Engineer: The target is an OmpA family protein from Betaproteobacteria: MKQLMLYGLVCGLLLGCAGNRARTLDPAVQAAQEKAAAEKAVLEKKIETNMAIDPNFIPFQKLSPKLDDIGKGQLLRLLPRLKASKAIVVRGYCYRGDIGNAKAASQARAVEVKDFMTKAGIPENHITVRFDTGRKLHGVQLHYK

The starting design is a 67-residue minibinder: EYIIEYIIEYIKEKLYDIFLIIFMKYFEESAKERKKRGGDDDDDEDERLFQEYLKAKKFFKKFLSLL

Backbone model:
């Protein structure tokens, strides 16, 4: 889907250079561009909603160690603060009442967040992984100063 | 040219998502088998499973880099 959007954007720009306007966009291309814009807006709204509740808590789905696009977007918005910190604690949460081997699952969630952060340029030695299985939470909490 | 690179990266991301789903199911199934034998939570087994996840993640990412 992102590739269809890229093709549509490039084609639209080329036809615009030819001096044609509204007729340069194939209806299918225009529909794909509108769909992608709507999906981006929904994603951005979800990120803003999560950050309004707690900017330093990255929610995870109950049965998944996957850092989804909402969580990645939230982390990207925190990057300037995270890069300025020399000590970041990444605490994974997976409630033991909801899932077996919750310690392993909570640590996996923290590792997925740590992996994203190191890939984004945060030094690995600034990051400490912790876990908690006692609270009824699913996600990753960031603590930094 | 750029399209092919984009498709490859999309496929790698989806394969990694599947890897994560498989390991979550593995954690659940391991816990169910332990309960069938009358076992409780076991810190040593939980740590072993986490180490297995880390080893598998490293191997899987190395395998993906060959694509």
């Amino acid at each position: 889907m992102k590739q269809l959007m890229l093709y549509g954007l490039v084609c639209g720009l080329l036809l615009g250079c030819a001096g044609n306007r509204a007729r340069t966009l194939d209806p299918a291309v225009q529909a794909a561009q509108e769909k992608a814009a709507a999906e981006k807006a929904v994603l951005e709204k979800k990120i803003e909603t999560n950050m309004a509740i707690d900017p330093n808590f990255i929610p995870f789905q109950k049965l998944s160690p996957k850092l989804d696009d909402i969580g990645k977007g939230q982390l990207l918005r925190l990057l300037p603060r995270l890069k300025a910190s020399k000590a970041i604690v990444v605490r994974g949460y997976c409630y033991r009442g909801d899932i077996g081997n919750a310690k392993a699952a909570s640590q996996a969630r923290a590792v997925e967040v740590k992996d994203f952060m190191t890939k984004a340029g945060i030094p690995e030695n600034h990051i400490t992984v912790r876990f908690d299985t006692g609270r009824k939470l699913h996600g990753v909490q960031l603590h930094y100063k | 040219e750029y399209i092919i690179e984009y498709i490859i990266e999309y496929i790698k991301e989806k394969l990694y998502d599947i890897f994560l789903i498989i390991f979550m199911k593995y954690f659940e199934e391991s816990a169910k088998e332990r309960k069938k034998r009358g076992g409780d939570d076991d810190d040593d087994e939980d740590e072993r499973l986490f180490q297995e996840y880390l080893k598998a993640k490293k191997f899987f990412k190395k395998f993906l880099s060959l694509l």

Where do they meet?

Analyst: Two binder helices cover the target's Leu63 to Lys66 loop, nearby Lys72, the loop around Asn101, and the helical stretch from Ala102 to Lys119. All structures and binding changes here are computed predictions rather than measurements.

Engineer: With the starting design as the baseline, what does Ile3Leu + Phe50Gln do?

Analyst: It is expected to hurt badly. Binder Ile3 has no steady target contact, while Phe50, on the second helix, rests against target Ala104, Gln107 and Val111. The mutant cannot be placed reliably. Losing the ring over that largely nonpolar patch is the likelier cause, though the swaps aren't separated.

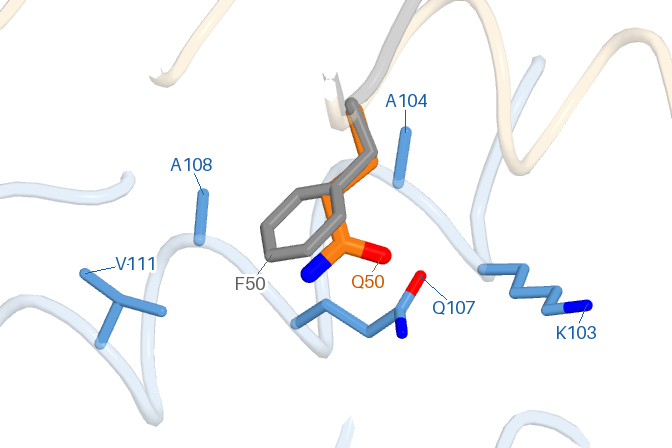
Phe50Gln overlaid on the earlier pose near target Ala104, Gln107 and Val111, with the old side chain gray, the new one orange and target residues blue. Only one of the repeated predictions is pictured each time, with dashes for its possible hydrogen bonds; the text counts only contacts that most of the models share.

Engineer: What about Tyr6Ser?

Analyst: Predicted binding is about the same. Neither side chain steadily touches the target from this first-helix position, and the baseline keeps tyrosine.

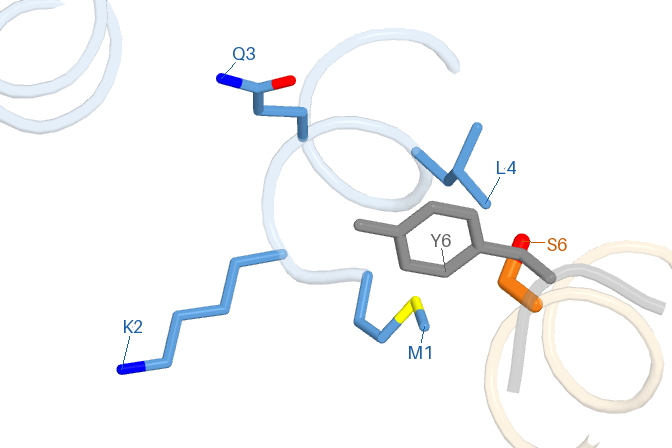
Tyr6Ser with target Met1 through Leu4.

Engineer: And Asp46Asn, on the second helix?

Analyst: This mutant is predicted to bind far better and becomes the baseline. Both residues sit against target Asn101, Lys103 and Ala104 and hydrogen-bond to the backbone of the latter two, so the local contacts don't explain the gain. A neutral amide may be cheaper to bury than a carboxylate. Elsewhere, binder Lys14 is no longer close to the like-charged target Lys66, and binder Met24 loses contact with target Ala105.

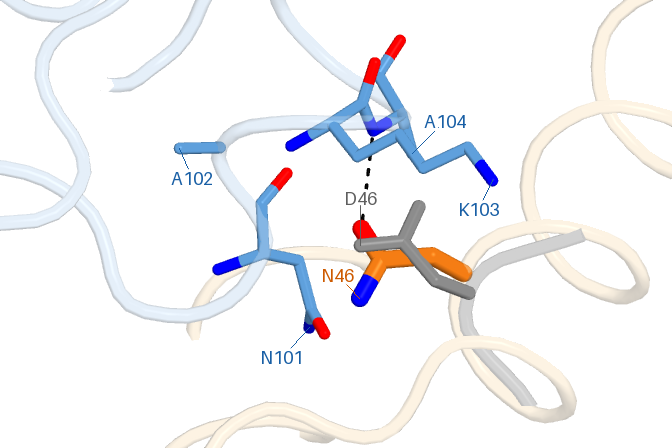
Asp46Asn beside target Asn101, Lys103 and Ala104.

Engineer: How does Asn46His compare?

Analyst: It is predicted to bind far worse. Histidine still touches target Asn101 and Lys103 but loses both backbone hydrogen bonds, and neither it nor binder Phe50 now contacts target Ala104. The ring probably cannot match the geometry of the smaller side chains. Asn46 stays.

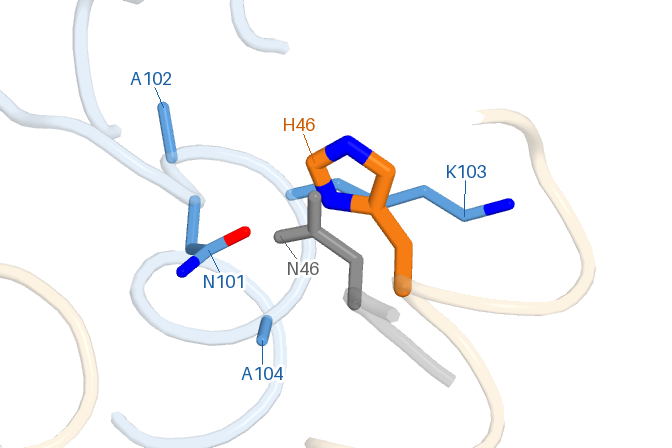
Asn46His with target Asn101 through Ala104.

Engineer: What happens with Asp44Glu?

Analyst: Little change is expected, and the swap isn't kept. Neither acid engages the target steadily from this second-helix position. Binder Lys61 comes near the similarly charged target Lys119, with no evident net cost.

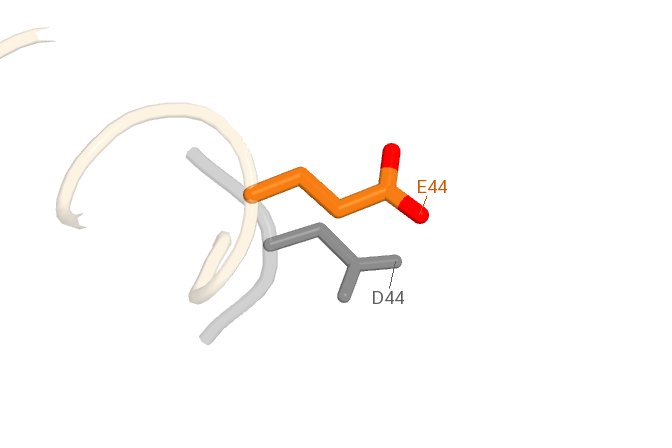
Asp44Glu, with no target residue close enough to draw.

Engineer: And Ile21Ala?

Analyst: It is predicted to bind about as well as the baseline, which stands. This first-helix position has no lasting target contact before or after trimming.

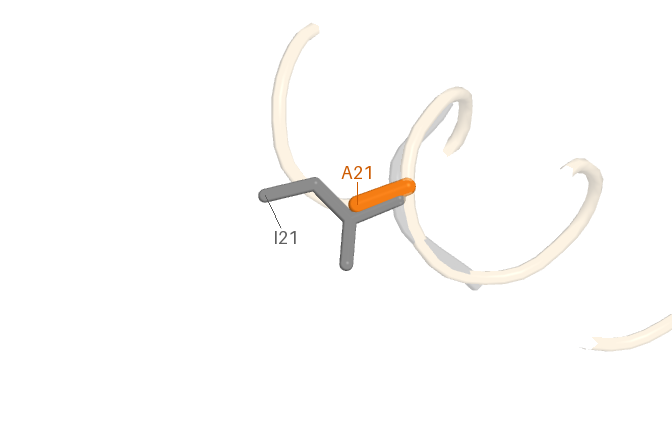
Ile21Ala, with no target residue in drawing range.

Engineer: What does Tyr16His + Phe27Ala do on the first helix?

Analyst: The pair is expected to hurt a great deal. Binder His16 retains the hydrogen bond to target Glu112 but loses tyrosine's packing against it. Binder Ala27 keeps the backbone hydrogen bond to target Asn101 but no longer covers target Ala104 and Ala105, although binder Met24 regains Ala105. Since the hydrogen bonds survive, lost packing is the probable cause, at either position or both. Neither swap is kept.

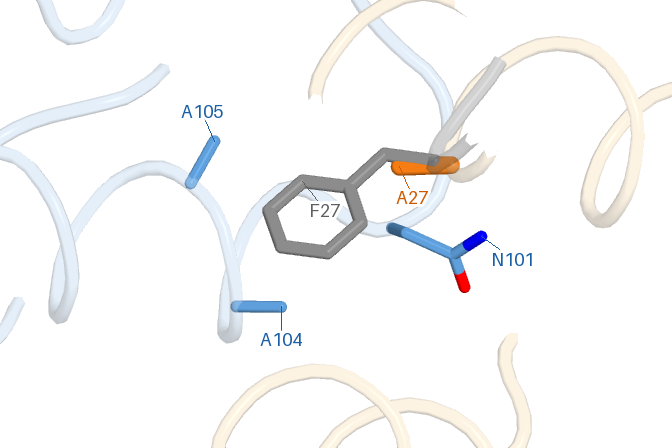
Phe27Ala near target Asn101, Ala104 and Ala105.

Engineer: How about Lys25Met?

Analyst: The prediction is essentially unchanged, so lysine stays. The swap removes a charge from the first helix, but neither residue holds a contact with the target.

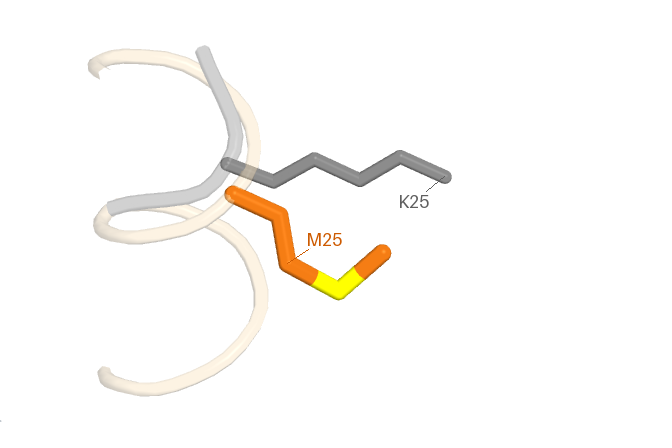
Lys25Met, with no target residue near enough to show.

Engineer: What about Ala31Asp + Asn46Asp?

Analyst: That mutant is predicted to bind far worse and is dropped. In the baseline, first-helix Ala31 lies against target Gly100, and binder Asn46 bonds to the target backbone. The mutant has no dependable placement. It undoes the earlier gain at 46, and a larger, charged group beside Gly100 may add to the damage.

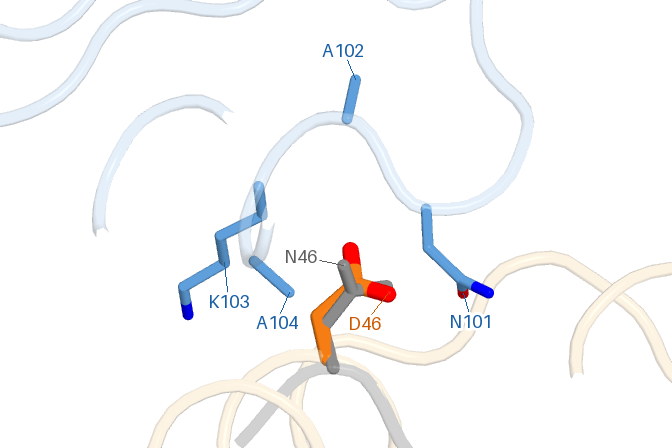
Asn46Asp overlaid on the earlier pose beside target Asn101 through Ala104.

Engineer: And Phe50Lys alone?

Analyst: It is expected to hurt severely. Phenylalanine covers target Ala104, Gln107 and Val111, whereas lysine yields no trustworthy arrangement of the complex. This single swap shows that position 50 matters, presumably because a flexible, charged chain is a poor substitute for a hydrophobic ring. Phe50 stays.

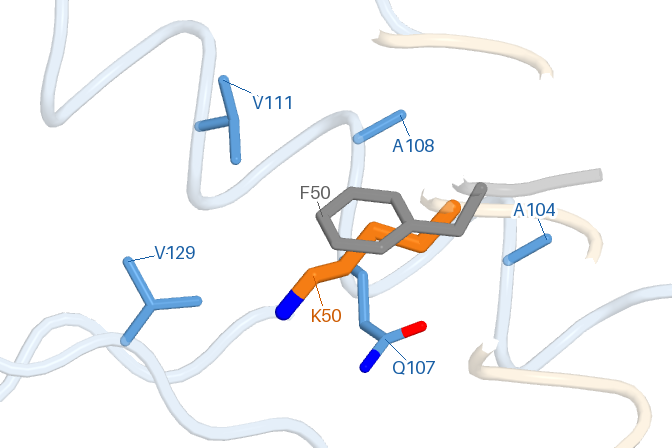
Phe50Lys overlaid on the earlier pose near target Ala104, Gln107, Ala108 and Val111.

Engineer: What does Phe50His + Tyr53Phe give?

Analyst: Far worse predicted binding, so the baseline holds. Binder His50 reaches only target Gln107, losing Ala104 and Val111. One helical turn along, binder Phe53 keeps target Ala108 but loses Val111 and, lacking a hydroxyl, the hydrogen bond to target Glu112. Either swap could be responsible. Binder Met24 also regains target Ala105, and binder Lys61 approaches target Lys119.

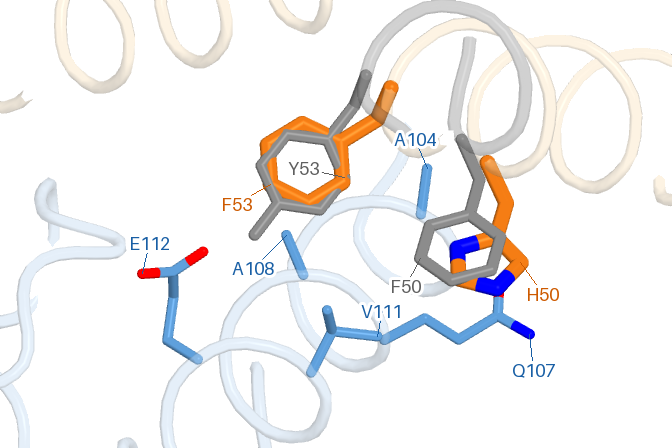
Phe50His + Tyr53Phe with target Ala104, Gln107, Ala108, Val111 and Glu112.

Engineer: And Leu20Met + Phe50His?

Analyst: This is expected to hurt greatly and isn't carried forward. Leu20, on the binder's first helix, normally nestles against target Pro65, Lys66 and Glu112. The mutant's placement is too uncertain to read new contacts. Polar histidine may again suit Phe50's patch poorly, but methionine could contribute too.

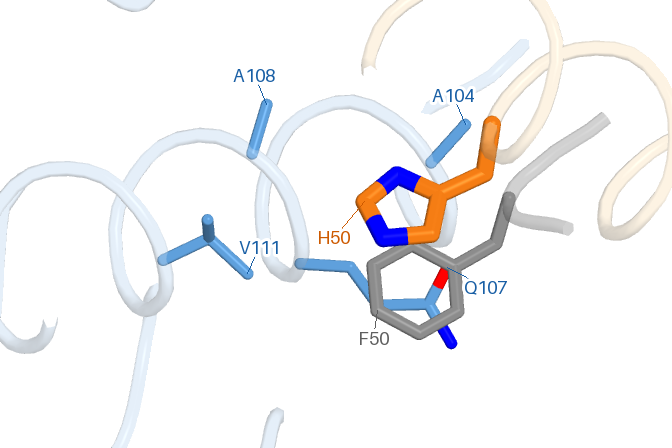
Phe50His near target Ala104, Gln107, Ala108 and Val111.

Engineer: How does Arg34Lys + Glu45Ser fare?

Analyst: It is predicted to bind worse and is set aside. In the baseline, first-helix Arg34 hydrogen-bonds to target Asn101 and the backbone of target Gly100. Lysine keeps only the Asn101 bond, perhaps because it lacks arginine's broad, branched end. Binder residue 45 merely grazes Asn101 either way. A new salt bridge from binder Asp43 to target Lys103 doesn't make up the difference.

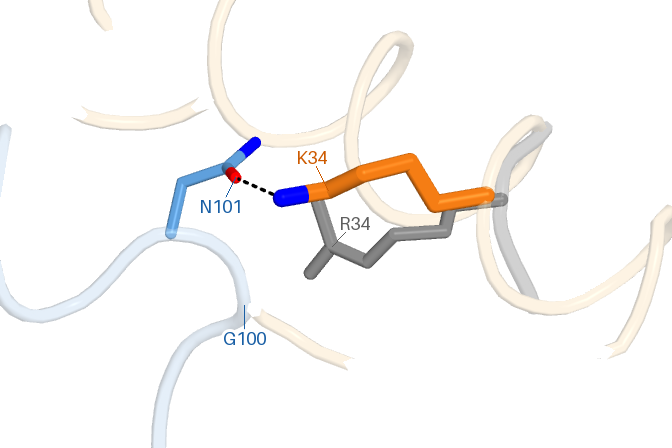
Arg34Lys beside target Gly100 and Asn101.

Engineer: What about Arg34Asn + Asp41Ser?

Analyst: The pair is expected to hurt, leaving the baseline in place. The shorter Asn34 loses steady contact with the target. In the binder's loop, Asp41 only brushes target Arg96 and Gly100, while Ser41 hydrogen-bonds to target Asn101. The Asp43 salt bridge appears again, but binder Phe50 loses target Ala104 and binder Lys61 nears target Lys119. Both mutants lacking Arg34 suffer, which suggests its reach matters, though neither isolates it.

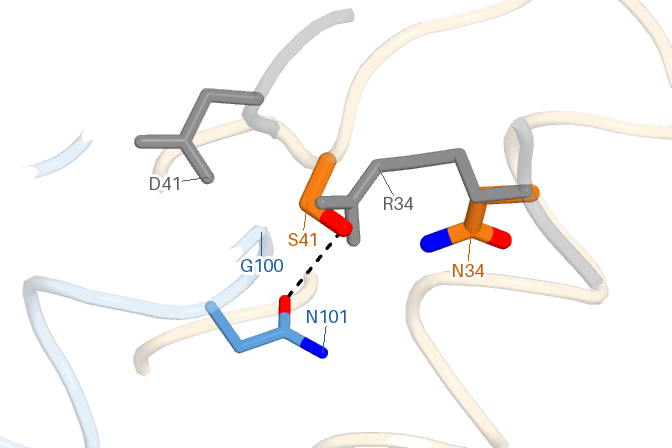
Arg34Asn + Asp41Ser near target Gly100 and Asn101, with the old binder overlaid on the new pose.

Engineer: And Phe23Ile + Phe27Trp?

Analyst: This pair is expected to help, and both swaps join the baseline. Binder position 23 has no steady target contact in either form. Binder Trp27 preserves the backbone hydrogen bond to target Asn101 and the packing against target Ala104 and Ala105, and its larger ring also reaches target Ala108. That extra nonpolar coverage is the likely reason, although the swaps come together.

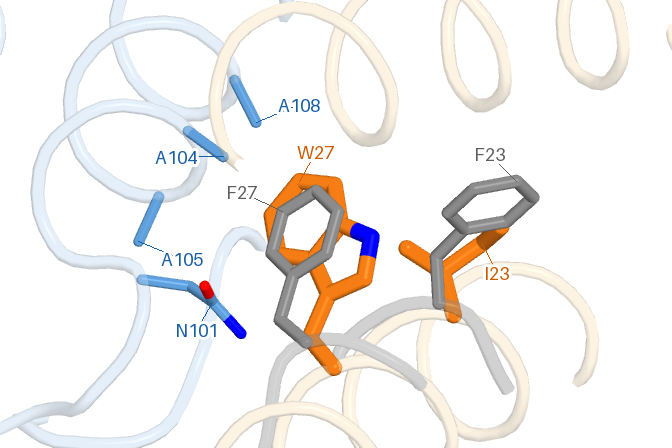
Phe23Ile + Phe27Trp with target Asn101, Ala104, Ala105 and Ala108.

Engineer: What does Trp27Phe + Asn46Asp do?

Analyst: It is predicted to bind worse, so neither reversal is kept. Binder Phe27 falls short of target Ala108, and binder Asp46 bonds to the backbone of target Ala104 but no longer that of Lys103. Binder Met24 picks up target Ile99 and Ala105 without offsetting the loss. This fits both earlier gains but doesn't divide the cost between the swaps.

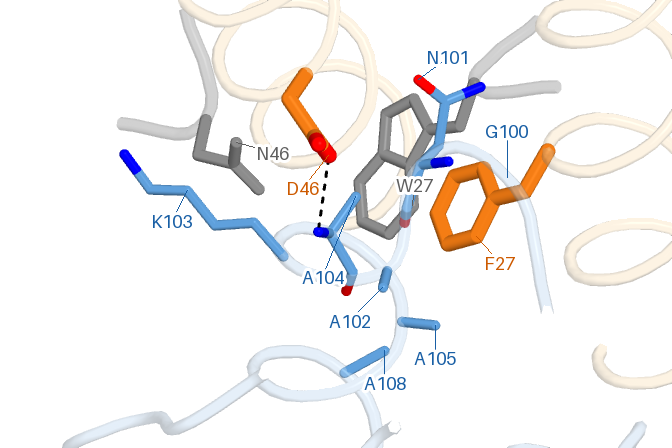
Trp27Phe + Asn46Asp near target Asn101, Lys103, Ala104, Ala105 and Ala108.

Engineer: Which design comes out best overall?

Analyst: The one carrying Phe23Ile + Phe27Trp + Asp46Asn, which has a confidently modelled interface and is predicted to bind far better than the start: EYIIEYIIEYIKEKLYDIFLIIIMKYWEESAKERKKRGGDDDDDENERLFQEYLKAKKFFKKFLSLL

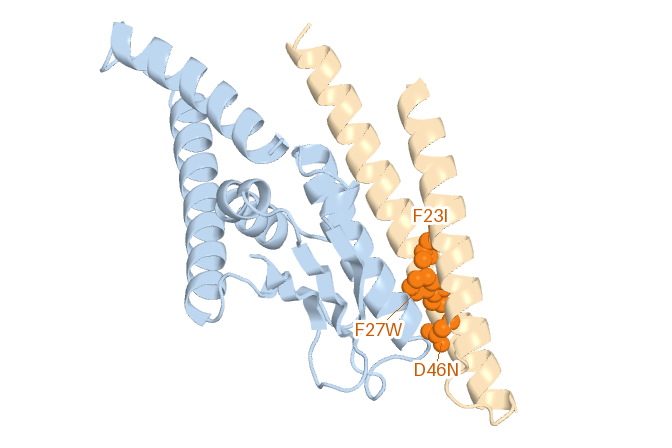
The final complex, with the target pale blue, the binder pale orange, and binder Ile23, Trp27 and Asn46 as orange spheres.

Engineer: So what does this target want from a binder?

Analyst: The predictions favor aromatic rings over the target's small nonpolar residues Ala104, Ala105, Ala108 and Val111, supplied by binder Trp27, Phe50 and Tyr53. Where that target helix begins, they favor a compact, neutral amide at binder position 46 to bond with the backbone, and probably a long hydrogen-bond donor, Arg34, reaching target Asn101. Single swaps support Asn46 and Phe50, while the other preferences rest on pairs.

Around that core, binder Tyr16 and Tyr53 hydrogen-bond to target Glu112, and hydrophobic Leu20 and Met24 cover the target's Leu63 to Lys66 loop. Modelled salt bridges, which no swap probes, link binder Glu13 and Asp17 to target Lys72 and Lys66, binder Lys57 to target Glu112 and Asp115, and binder Lys61 to Asp115.

The predictions disfavor polar or charged residues at binder position 50, aspartate or histidine at 46 and, less certainly, smaller side chains at 16, 27 and 34, an acid at 31, or losing the hydroxyl at 53. The swaps at 6, 21, 25 and 44, which lack steady target contacts, are expected to make little difference.